Substitutions in a minibinder against nitrile hydratase subunit beta

The target is the beta subunit of Rhodococcus erythropolis nitrile hydratase: MDGVHDLAGVQGFGKVPHTVNADIGPTFHAEWEHLPYSLMFAGVAELGAFSVDEVRYVVERMEPRHYMMTPYYERYVIGVATLMVEKGILTQDELESLAGGPFPLSRPSESEGRPAPVETTTFEVGQRVRVRDEYVPGHIRMPAYCRGRVGTISHRTTEKWPFPDAIGHGRNDAGEEPTYHVKFAAEELFGSDTDGGSVVVDLFEGYLEPAA

The starting design is a 90-residue minibinder: NPAFDEALSYIAKLRQMIADSDDPDMSEEERENRVRGFRVGEALVEYFKADPDISDEFARQIAAHWVYLMGHEAGDAEEALRIYRRLLGQ

The site is largely helical and hydrophobic. Binder helix 2 lays V40, A43, L44 and Y47 across a target patch that includes V77, V80, M84, L95 and L98, while binder R34 forms a salt bridge with target E74. Helix 3 reaches from target E46 to target Y73. All structures and outcomes here come from computational predictions of the interface, not from measurement.

Step 1, N33R, likely makes the binder tighter than the starting design. The asparagine on helix 2 has no steady partner, whereas arginine reaches target E74. Binder R34 gives up its own bridge there and binder R39 gains a hydrogen bond to the backbone of target A99, so the benefit may reflect the whole rearrangement. This variant becomes the working design.

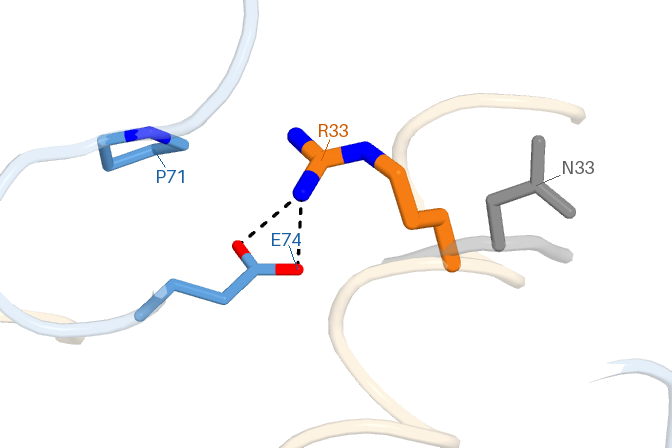
N33R beside target P71 and E74, with the old side chain gray, the new one orange and target residues blue. Dashes in these pictures mark polar contacts in a single prediction; the discussion ignores those that don't recur across predictions.

In step 2, W66Y, predicted association is disfavored relative to the working design. The helix 3 tryptophan rests on target V77, but tyrosine only grazes target L39, A42 and V80, and the binder shifts. The larger ring probably fills this hydrophobic space better, and it stays.

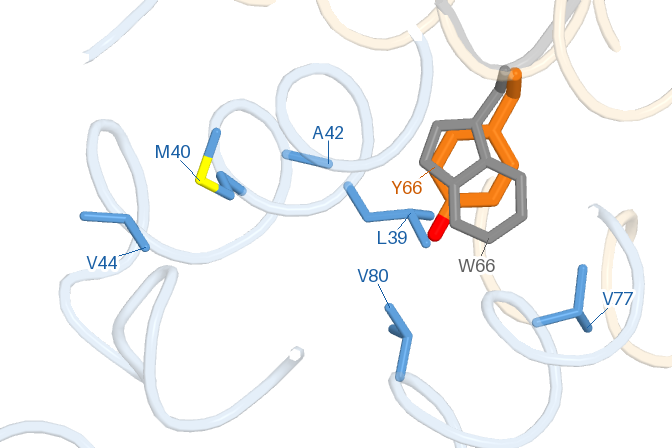
W66Y with target L39, A42, V77 and V80.

Step 3, R33F, appears to compromise predicted binding, though with some doubt. Phenylalanine trades the salt bridge for packing against target H66, M69, I78, F103 and P104. The binder moves and its V40 leaves target V77, which may offset the new contacts. Arginine is retained.

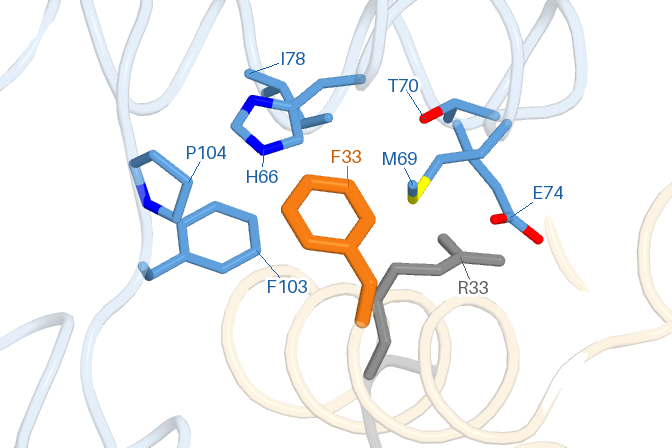
R33F with target H66, M69, E74 and F103.

Step 4, Y68L, is expected to give a looser binder than the working design. On helix 3, tyrosine lies against target W32; leucine meets target P36 instead, in a shifted pose. The smaller side chain may be a poor replacement for an aromatic face, and it is not kept.

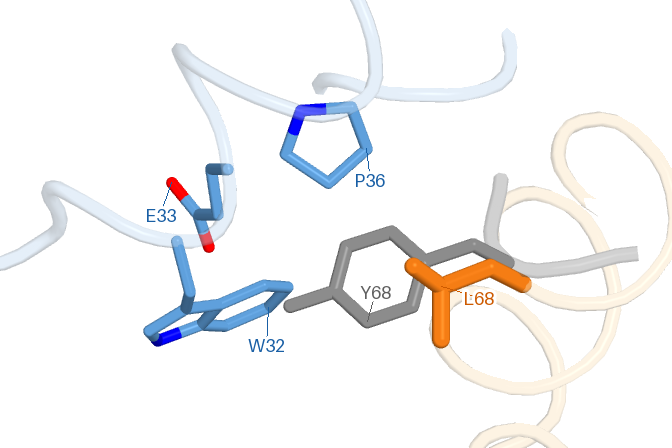
Y68L with target W32, E33 and P36.

In step 5, G37T, computed association is favored over the working design. Glycine scarcely reaches target V77 and F103, while threonine packs against target E74 and V77, and binder R34 regains its salt bridge. A small side chain plausibly fills a gap beneath helix 2. The working design now carries N33R/G37T.

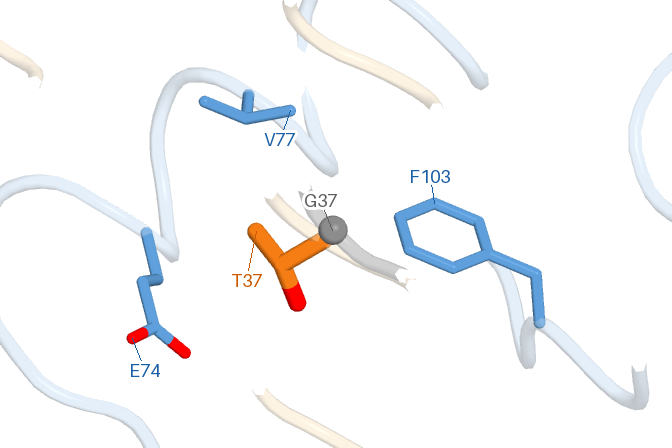
G37T with target E74, V77 and F103.

Step 6, F58Q, appears to weaken modelled binding. The helix 3 phenylalanine covers target F41 and E46, whereas glutamine sits against target L47. The binder repositions and its W66 loses target V77, so the cost may extend beyond the substituted residue. The substitution is set aside.

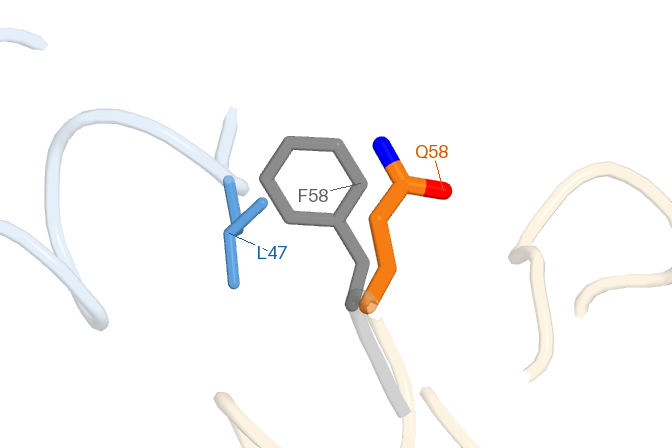
F58Q near target L47, with the old binder laid onto the new pose.

Step 7 repeats Y68L, now alongside T37, and the prediction is a looser binder. Tyrosine only brushes target Y73 here, and leucine only brushes target P36, so direct contacts explain little. Losses elsewhere, including binder W66 against target V77, may matter more. Tyrosine stays.

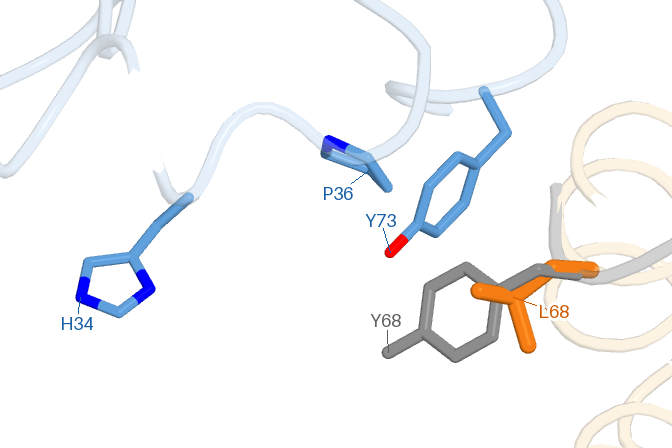
Y68L with target H34, P36 and Y73.

In step 8, R33W, predicted association is on par with the working design. Tryptophan gives up the bridge to target E74, occupies the patch that phenylalanine reached and adds a hydrogen bond to target T70. That bond and the broader ring may make up for the lost charge pair. The working design is unchanged.

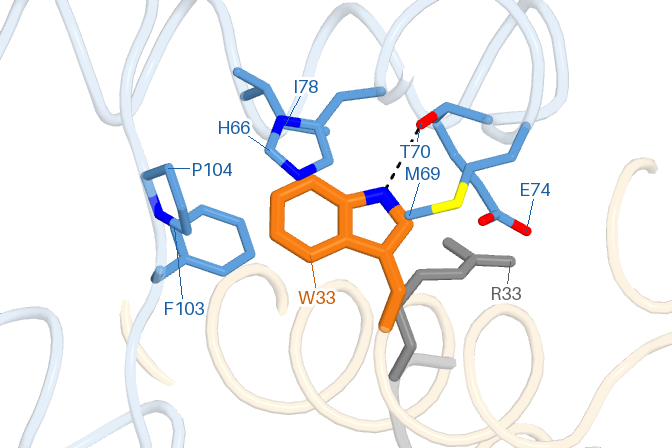
R33W with target M69, T70, E74 and F103.

Step 9, Y47Q/F58E/H65F/H72T, appears neutral for computed binding. In a shifted pose, binder Q47 still contacts target M84 and I89, and binder T72 still meets target Y73. Binder E58 puts a negative charge near target E46, while position 65 moves from target S38 to L39, M40, G43 and V44. Repulsion and added packing could cancel, but the effects are not separated. None of the four is kept.

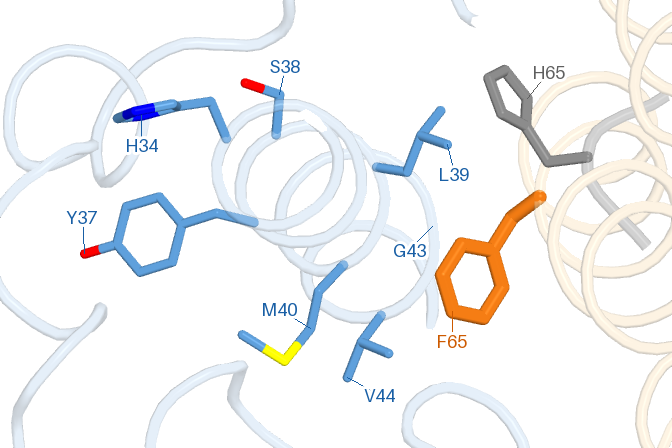
H65F with target S38, L39, M40, G43 and V44.

Step 10, F58Q/W66F/Y68L/H72T, is predicted to make the binder looser. Binder Q58 hydrogen-bonds to the backbone of target E46, and binder L68 and T72 meet target P36 as the pose changes. Binder F66 has no steady contact, unlike the tryptophan against target V77. This fits a need for bulk there, though no single substitution can be blamed. The set is dropped.

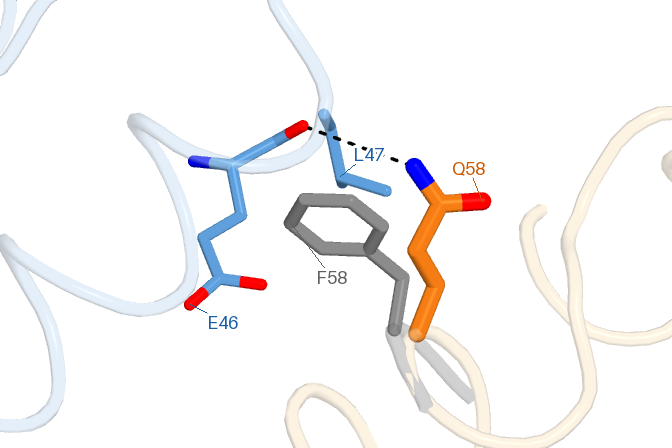
F58Q near target E46 and L47, with the old binder laid onto the new pose.

In step 11, H65F alone, modelled association is disfavored relative to the working design. The side chain exchanges target S38 for M40 and V44, but binder R34 loses its salt bridge and binder E73 loses its hydrogen bond to the backbone of target Y73. The new hydrophobic contact seems not to pay for the rearrangement, and histidine stays.

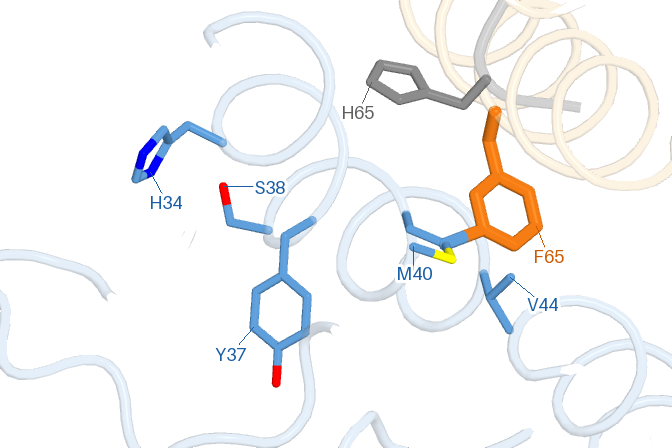
H65F with target S38, M40 and V44.

Step 12, R33Y/T37Y/R39L/H65I, appears to compromise predicted binding severely. No reliable pose emerges, so the new contacts are unknown. The set removes arginines that engaged target E74 and A99 and puts a large ring where threonine fitted against target V77. Either change could contribute, and all four are discarded.

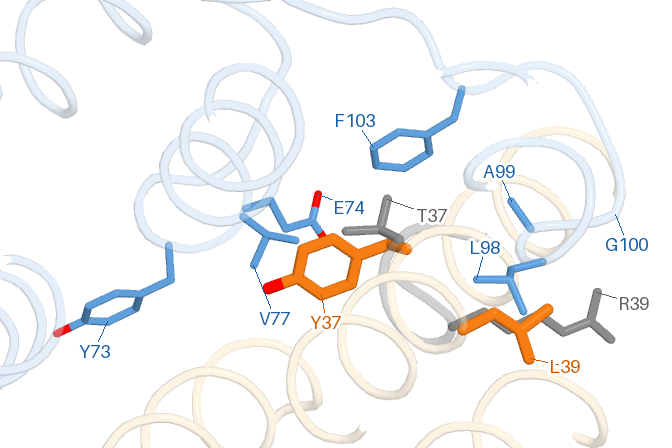
T37Y and R39L with target E74, V77, L98 and A99.

Step 13, V40W/F58R/L69F/E73R, is expected to give a far looser binder, and the complex cannot be modelled with confidence. Binder V40 had nestled among target V77, L95, A99 and F103, where tryptophan may be too large, but the three helix 3 substitutions could also be responsible. None is carried forward.

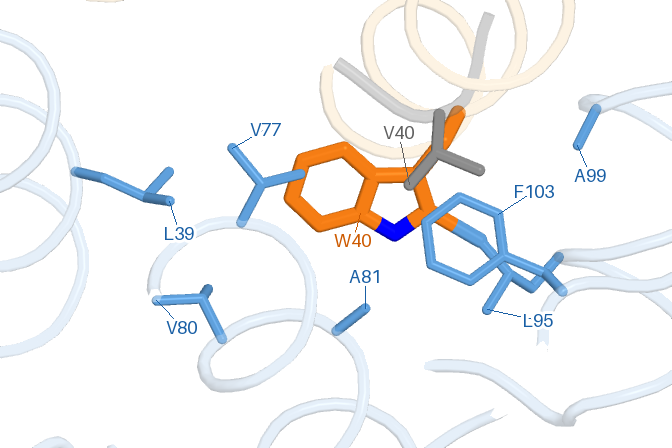
V40W with target V77, L95, A99 and F103.

In step 14, Q61M, computed association is disfavored relative to the working design. The helix 3 glutamine has no steady partner, while methionine reaches target H18 and other contacts form nearby. These gains do not explain the result. Glutamine is retained.

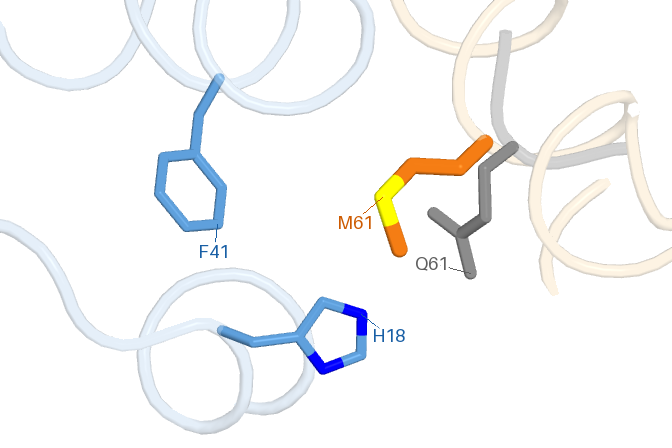
Q61M with target H18 and F41.

Step 15, Q61I, appears to leave predicted binding about the same. Isoleucine gives this previously free position a contact with target L39, but as with methionine, extra hydrophobic contact brings no evident advantage. It is not adopted.

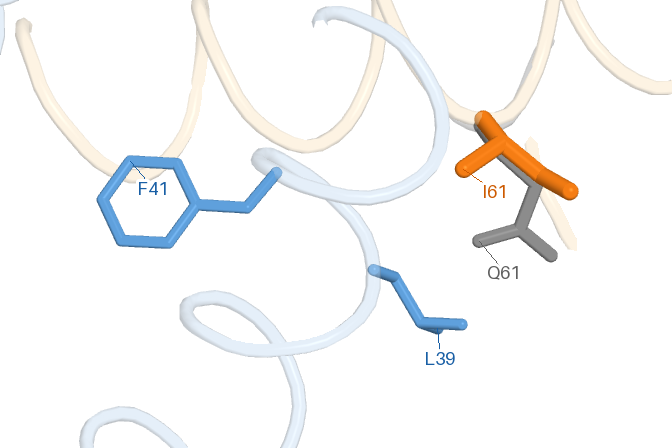
Q61I with target L39 and F41.

Step 16, H65T, is predicted to make the binder neither tighter nor looser. Threonine meets target P36 and M40 in place of S38. The polar contacts lost in step 11 are lost here too, so their loss alone is unlikely to explain that earlier result; side-chain size may also matter. Histidine remains.

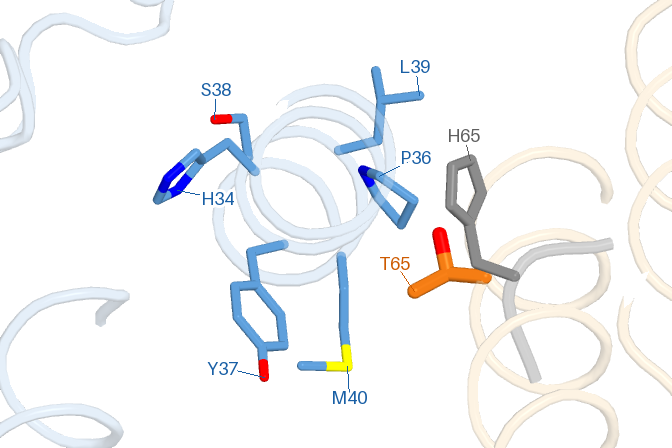
H65T with target P36, S38 and M40.

In step 17, R34K/A43I/F58Q/Y84H, predicted association is favored over the working design. Lysine preserves the bridge to target E74, and isoleucine extends alanine's contact with target L98 to L95 and A99. Glutamine trades aromatic packing for a hydrogen bond to the backbone of target E46, and histidine on helix 4 reaches target L39, where tyrosine had no steady contact. Fuller hydrophobic packing is a plausible contributor, but the credit belongs to the set, especially as F58Q alone fared worse. All four are kept.

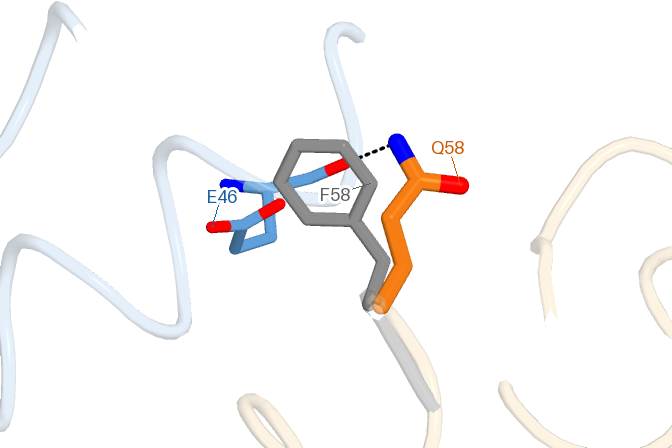
F58Q near target E46, with the old binder laid onto the new pose.

The best design of the series carries N33R/R34K/G37T/A43I/F58Q/Y84H. It is predicted to bind far better than the start, with moderate confidence in the modelled interface. Its sequence is: NPAFDEALSYIAKLRQMIADSDDPDMSEEERERKVRTFRVGEILVEYFKADPDISDEQARQIAAHWVYLMGHEAGDAEEALRIHRRLLGQ

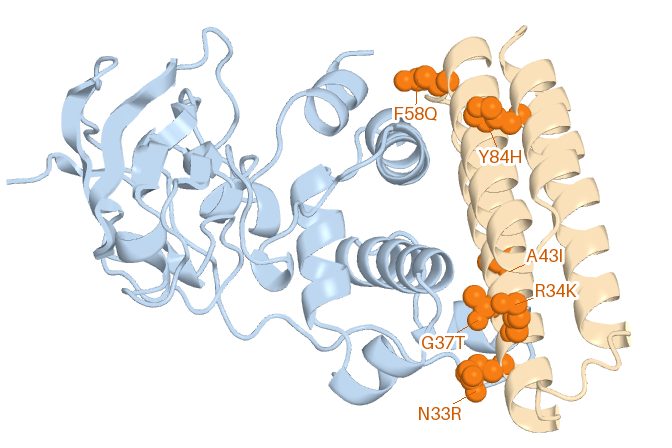
The final complex, with the target pale blue, the binder pale orange and side chains that differ from the start as orange spheres.

The predictions favor a binder whose helix 2 covers the target's hydrophobic patch from V77 to A99, using aliphatic side chains at 40, 43 and 44, tyrosine at 47 and a small threonine at 37. They also favor positive charge at binder 33 and 34, near target E74. On helix 3 they prefer tryptophan at 66, against target V77, and tyrosine over leucine at 68. Glutamine at binder 58 is favored only in combination, here with K34, I43 and H84.

They argue against smaller rings at binder 66, methionine at 61, phenylalanine alone at 65 and, most strongly, the combinations that include large aromatics at 37 or 40. Added contacts alone do not assure better predicted binding, so each substitution is best judged together with what it displaces.